A greasy patch ringed by charges and flexible loops poses an awkward chemical problem: a binder must cover the nonpolar surface without burying the polar groups beside it unpaired. This site, on a segment of the Transposon Ty3-I Gag-Pol polyprotein from Nephila pilipes, was such a patch. All structures and outcomes here came from modelling, so experiments might tell a different story.

Target: MAREQLKDSQLQDILAGSCPTSLVLQPLPVGQPPITLHCDVSMDRIRPFVPKMFRREIFNNLHALSHPGVRASLKMVAERYVWPSVRQDVVLWARTCLQCQRAKVSRHTRSEIGKSNRI

Starting binder: SEAELEERIDTSLSYLMIVILMVKHRVIENLEEAARSFYYMARQARKLIEQAMPEAARAYERELDDLIARFERALARARQ

Predicted structure:
Amino acid sequence: MAREQLKDSQLQDILAGSCPTSLVLQPLPVGQPPITLHCDVSMDRIRPFVPKMFRREIFNNLHALSHPGVRASLKMVAERYVWPSVRQDVVLWARTCLQCQRAKVSRHTRSEIGKSNRI
Amino acid sequence: SEAELEERIDTSLSYLMIVILMVKHRVIENLEEAARSFYYMARQARKLIEQAMPEAARAYERELDDLIARFERALARARQ
């Protein structure tokens, strides 16, 4: 049976040169024996392309470490990974993170005088 | 230096995270082939995490251990 290929249409469009994005990916050997991963090599750090189906999980894994703000989240993800809409996706997901919103709410509940009724 | 070690770990884990997700979501059909290619890298990354824990490594630790276990099972089956 023929091996089933990875089906990410944005990667296919970039590799075929039909996508109008500025991403220029190179096939790089990774592992031993090597398997090809498509990576952006335009920056100091080499960054692998992330298929659409994995992007939210990549964000979640990194963001959950410390729940950084929008800018810090984007820096953390984009310095390690590439995909065409990475800025838009991370900005949206960081702004809508419920755990971050909970932390903001809990800070403003402190009063000028604490009343110890729990004893 | 410790900064150089942490960058090596971080770069390796970025590649391994793609592999982890491909295995987790069954995008890779030949797990034995993936294990042959990435098992050593995964074990080396696991060892290095014990020496230094860059911020991103905490995100991957459980998934990396699961990947290693899956690879070990696949390699054991291939010998039969």

The binder had 80 residues and three helices. Its first helix lay across the target's P48, F54 and Y81, while its second met the target's stretch from V30 to I35. Each candidate was made from the reference, meaning the best design so far, and mutations were carried forward only if they improved on it.

## Candidate 1: F38W

Predicted binding by the F38W variant resembled that of the reference. On the binder's second helix, phenylalanine had rested against the target's V30, G31 and I35. Tryptophan kept V30 and I35 but exchanged G31 for M1, so the larger ring apparently just traded one surface for another.

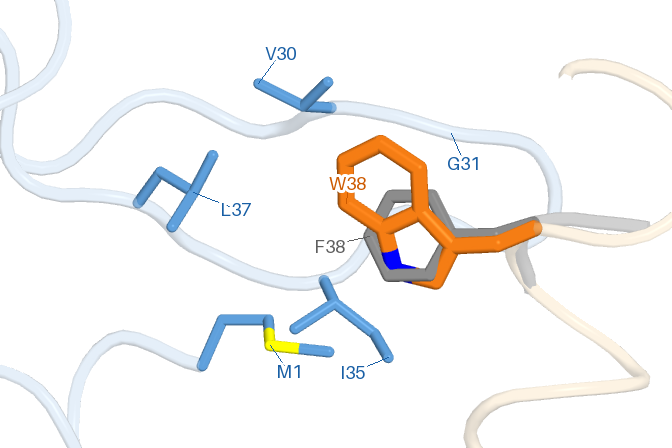
F38W near target M1, V30, G31, I35 and L37, with the old side chain gray, the new one orange and target residues blue. These views use one predicted model apiece and draw its polar contacts as dashes; some don't hold up in repeat predictions, and the text doesn't count them.

## Candidate 2: L21F

With L21F, the binder was expected to hold the target less strongly. Leucine, on the first helix, had nestled against the target's F54, E57 and I58, and phenylalanine touched the same residues. The contacts left the decline unexplained, though a flat ring may have fitted this helical surface less comfortably.

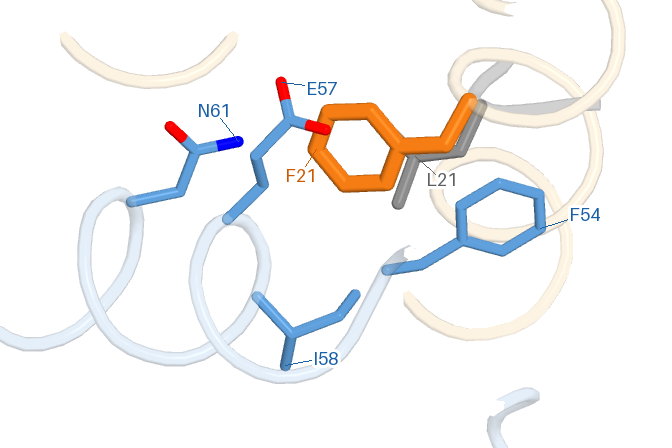
L21F beside target F54, E57, I58 and N61.

## Candidate 3: S37Y+Y60E

S37Y+Y60E was predicted to lower affinity sharply. The binder's S37, on the second helix, had hydrogen-bonded to the backbone of the target's Q32 and P33. Tyrosine lay against target V30, P33 and I35 but made neither bond. On the third helix, Y60E removed a hydrogen bond to target Y81, and the binder's D10 also lost its salt bridge to target R45. Either mutation could have been responsible.

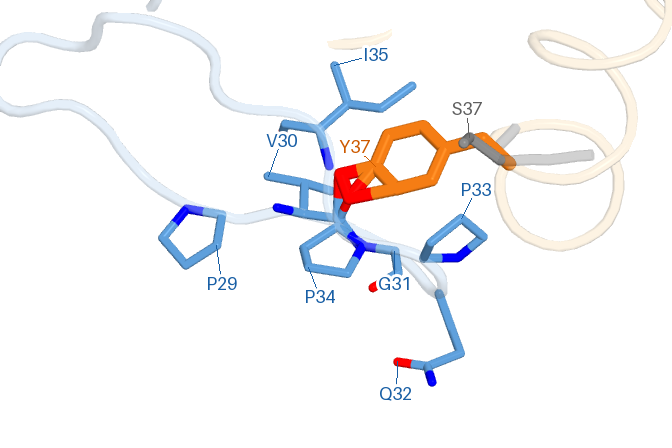
S37Y and the target stretch from P29 to I35.

## Candidate 4: S37R

Modelled binding by the S37R variant fell far behind that of the reference. Arginine kept serine's backbone hydrogen bonds and added one to the target's P34, so the contacts alone did not account for the drop. Possibly a long, charged side chain was costly to accommodate so close to the target's loop.

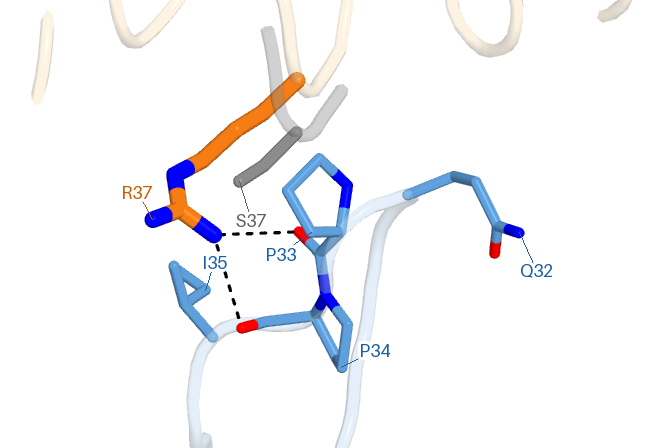
S37R with target Q32, P33, P34 and I35.

## Candidate 5: L21F+E29D

Given L21F+E29D, the binder was expected to bind much less strongly. F21 again met the target's F54, E57 and I58. In the binder's first loop, E29 had lacked a steady partner, whereas aspartate formed a salt bridge with target R3. Meanwhile, binder S37 lost its packing against target I35. The pair fared worse than L21F alone, suggesting that E29D carried a cost despite its new bridge.

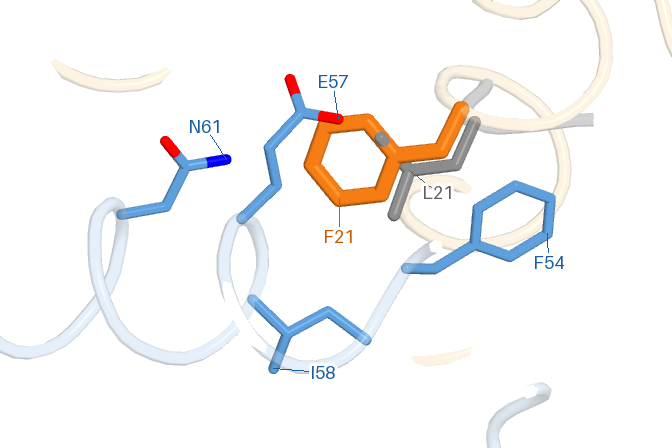
L21F next to target F54, E57, I58 and N61.

## Candidate 6: R36K

R36K was predicted to preserve affinity. Arginine and lysine both only grazed the target's Q32 and P33 from the second helix, and the positive charge remained. Binder S37 again lost its packing against target I35, this time without an evident penalty.

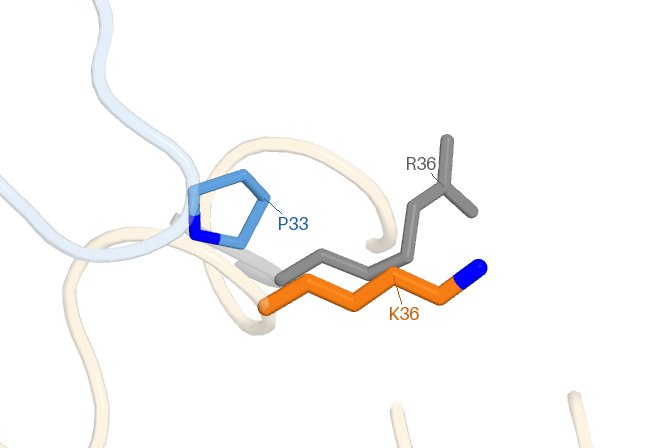
R36K near target P33.

## Candidate 7: S37E+A56D

Predicted binding by S37E+A56D trailed the reference badly. Glutamate lay along the target's G31 to P33, bonding to the Q32 backbone but giving up serine's bond to P33. On the third helix, A56 had brushed target L65 and R80, while aspartate found no steady partner. The whole binder shifted, and its Y15, M22 and V27 came away from target P48, F54 and M53, respectively. Losing that nonpolar packing probably hurt, whichever mutation caused it.

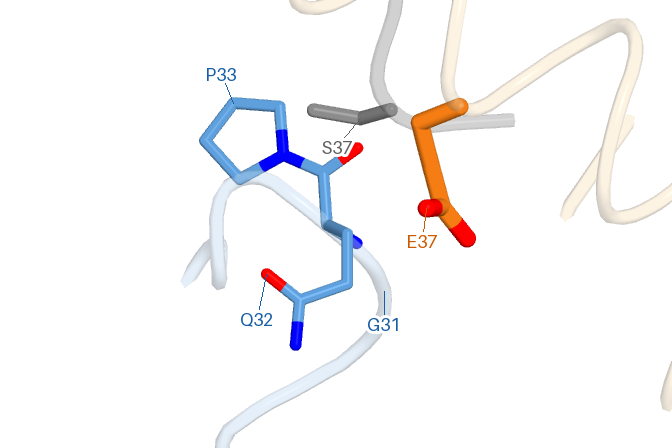
S37E with target G31, Q32 and P33, the old binder laid onto the new pose.

## Candidate 8: E29R+E55K

With E29R+E55K, the binder was expected to bind about as strongly as before. Binder position 29 had no lasting contact with either charge. On the third helix, lysine lost the faint contact that E55 had made with the target's L65 and S66. Both positions seemed peripheral enough to tolerate this pair of charge reversals.

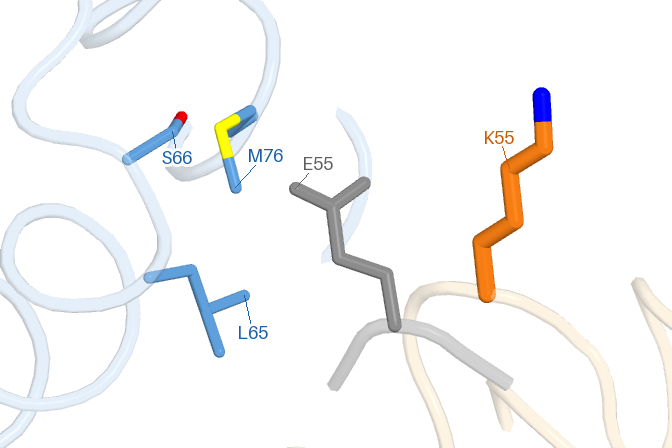
E55K with target L65, S66 and M76.

## Candidate 9: S14E

S14E was predicted to lower affinity. Serine, on the first helix, had sat against the target's P48 and Y81. Glutamate kept those contacts and added a salt bridge to target R80. Pulling a carboxylate out of water beside a proline and an aromatic ring may have cost more than the bridge repaid.

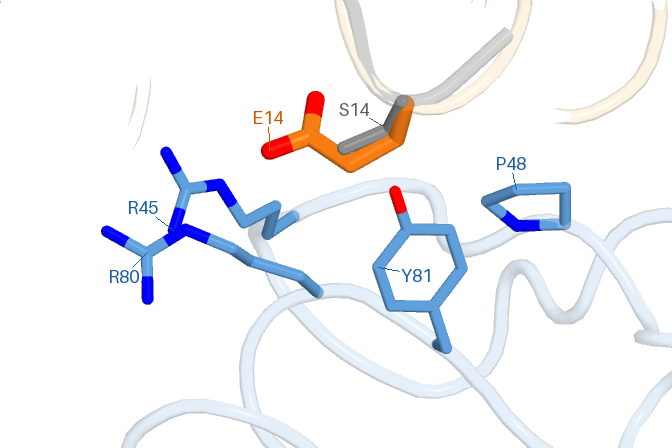
S14E among target R45, P48, R80 and Y81.

## Candidate 10: Y15F

Computed binding by the Y15F variant surpassed that of the reference. Tyrosine, on the first helix, had touched the target's V30 and P48. Phenylalanine also reached L37, C39 and I46, a largely nonpolar pocket. Removing the hydroxyl probably let the ring settle in without burying a polar group. Elsewhere, binder E29 gained a salt bridge to target R3. Y15F became the reference.

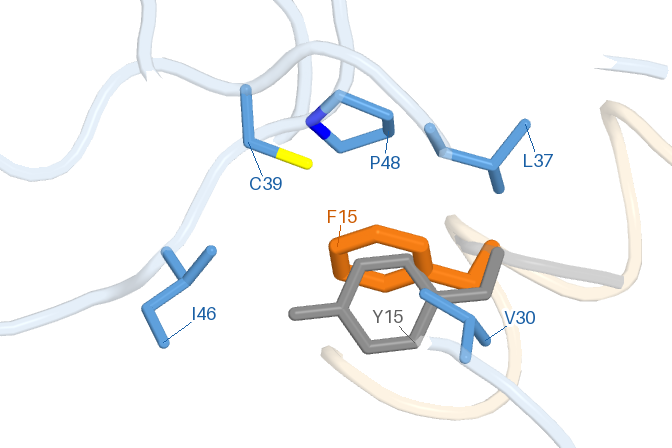
Y15F with target V30, L37, C39, I46 and P48.

## Candidate 11: E29S

After E29S, the binder was expected to hold on about as strongly. Serine gave up the salt bridge to target R3 and only skimmed R3 and E4. The bridge therefore seemed worth little, as is common where water competes for exposed charges.

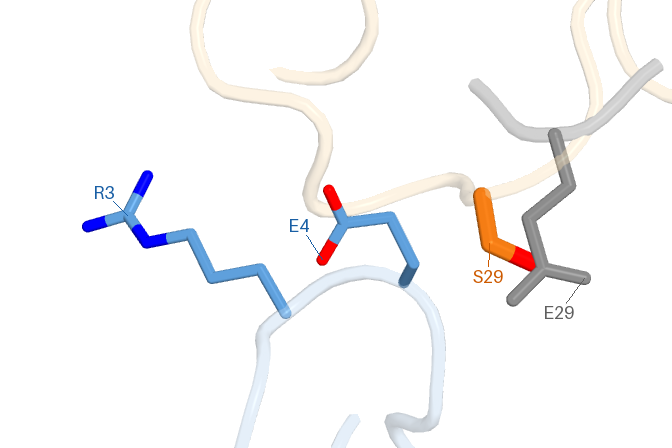
E29S near target R3 and E4.

## Candidate 12: V27M+Y60N

V27M+Y60N was predicted to reduce affinity. In the binder's first loop, methionine kept valine's contacts with target E4 and M53 and extended to F54. Asparagine lost Y60's hydrogen bond to target Y81 and scarcely reached N61. Binder I18 and M41 also lost contact with target V50 and V30, respectively. These losses may have outweighed the gain, but neither mutation was tested alone.

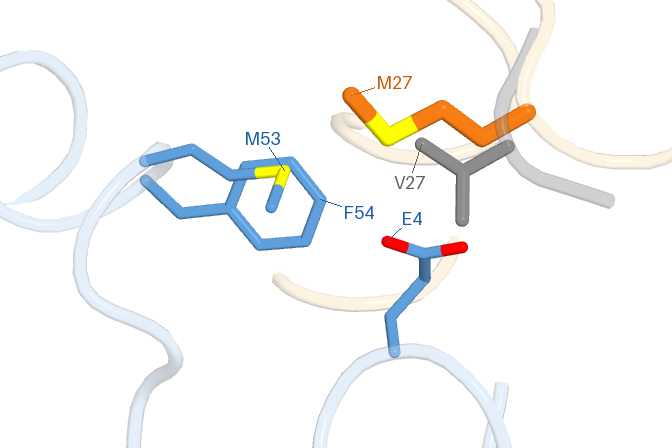
V27M beside target E4, M53 and F54.

## Candidate 13: S37A+Y60W

Modelled binding by S37A+Y60W fell short of the reference. Alanine retained the main-chain hydrogen bond to target Q32 and the contact with I35 but, lacking a hydroxyl, lost the bond to P33. Tryptophan leaned on target N61 instead of bonding to Y81. Either lost bond could have mattered, and new salt bridges to target R3 and K7 did not rescue the pair.

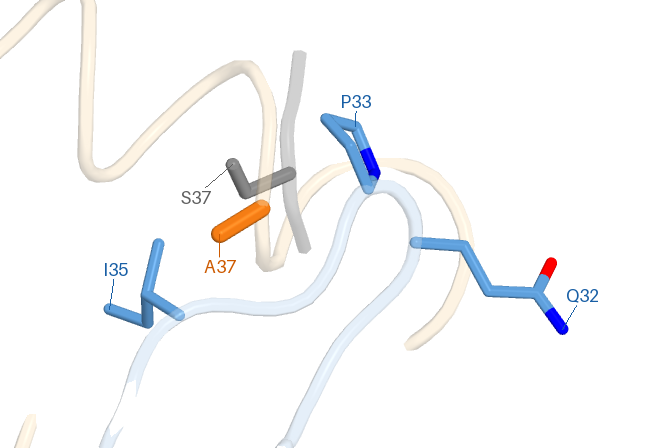
S37A with target Q32, P33 and I35.

## Candidate 14: R36M

With R36M, the binder was expected to bind less strongly. Methionine, like arginine, hardly touched the target's Q32 and P33, so the contacts offered no explanation. Since lysine had been tolerated earlier, this position may have preferred a positive, water-friendly side chain.

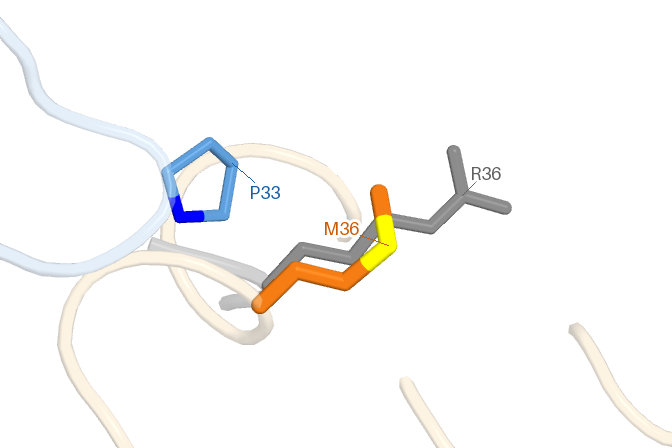
R36M near target P33.

## Candidate 15: F15M+L21F

F15M+L21F was predicted to leave affinity about the same. Methionine covered the target's V30, L37, C39 and P48, missing only I46 among phenylalanine's partners. F21 kept leucine's neighbours, and binder T11 gained a hydrogen bond to the backbone of target I46. The pocket apparently accepted a flexible nonpolar chain, and the earlier cost of L21F either depended on context or was offset here.

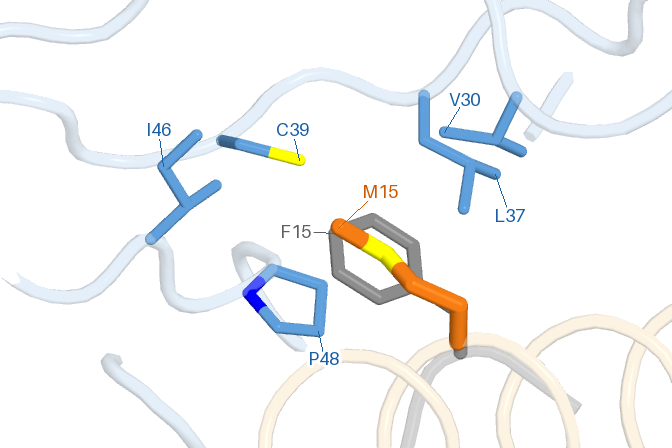
F15M with target V30, L37, C39, I46 and P48.

## Candidate 16: V27Q+E33D

Predicted binding by V27Q+E33D exceeded that of the reference. Glutamine kept valine's contact with target M53, left E4 and hydrogen-bonded to the backbone of K7. On the second helix, E33 had lacked a steady partner, while the shorter aspartate rested against target P33. Each plausibly helped secure an edge of the interface, though their contributions could not be separated. Both joined Y15F in the new reference.

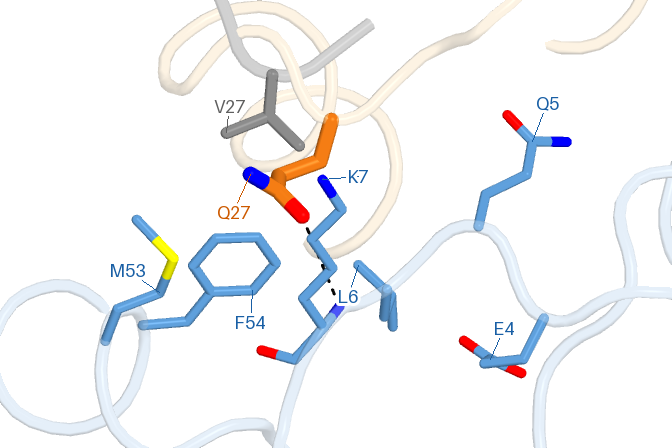
V27Q with target E4 to K7, M53 and F54.

## Candidate 17: Y40F

With Y40F, the binder was expected to grip less strongly. Tyrosine, on the second helix, had lain against the target's G31 and Q32, whereas phenylalanine made no steady contact. Binder E7 also lost its salt bridge to target R45. Unlike the pocket around binder position 15, this more polar loop seemed to suit a ring with a hydroxyl.

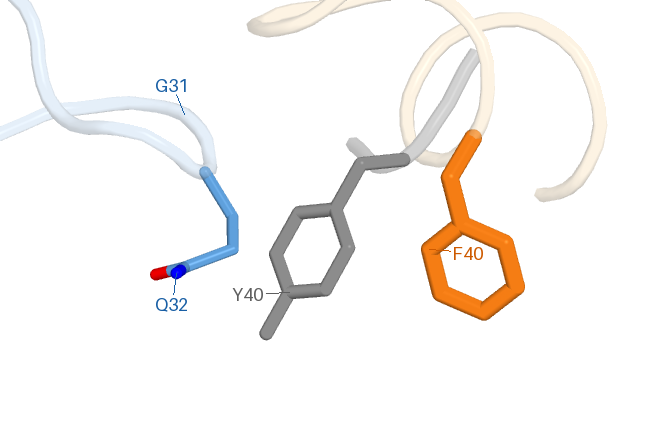
Y40F near target G31 and Q32.

## Candidate 18: R70Q

R70Q was predicted to weaken affinity. Arginine had reached from the third helix to hydrogen-bond with the target's N61. Glutamine had no lasting contact, probably because it was too short to span the gap. Binder T11 also lost its bond to the backbone of target I46.

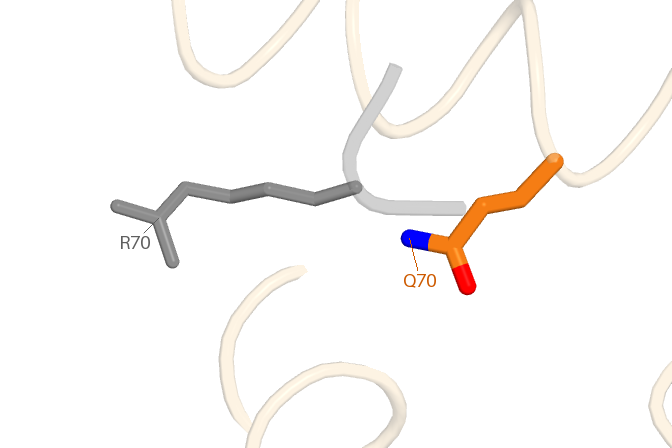
R70Q, with the old binder laid onto the new pose and no target residue close enough to draw.

## What the target wanted

The best design carried Y15F+V27Q+E33D. It was predicted to bind far better than the starting binder, with a confidently modelled interface.

Final binder: SEAELEERIDTSLSFLMIVILMVKHRQIENLEDAARSFYYMARQARKLIEQAMPEAARAYERELDDLIARFERALARARQ

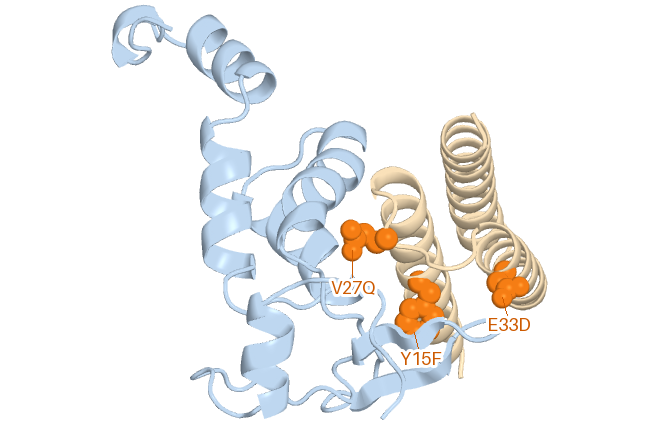
The final complex, with the target pale blue, the binder pale orange and side chains that differ from the start shown as orange spheres.

The predictions favored a nonpolar core on the binder's first helix. Position 15 did best without a hydroxyl, with phenylalanine filling the pocket formed by target V30, L37, C39, I46 and P48. Binder I18 and M22 extended that core, and leucine was the safer choice at 21, against target F54 and I58.

Around the core, they favored well-placed polar groups. The binder's E7, D10 and E63 paired with the target's R45 or R80, and its K24 and H25 engaged target E57. Binder Q27 and D33, as a pair, suited the flanking loops. Binder S37 and Y40 fitted the target's loop around Q32, R70 reached target N61, and position 36 did best with a positive charge.

The predictions argued against large or charged side chains at binder position 37 and against glutamate at 14. Every replacement of binder Y60 also accompanied a decline, though never as a lone mutation. Extra salt bridges were no guarantee of better predicted binding, whether to the target's R3 at the rim or to its R80 beside the core.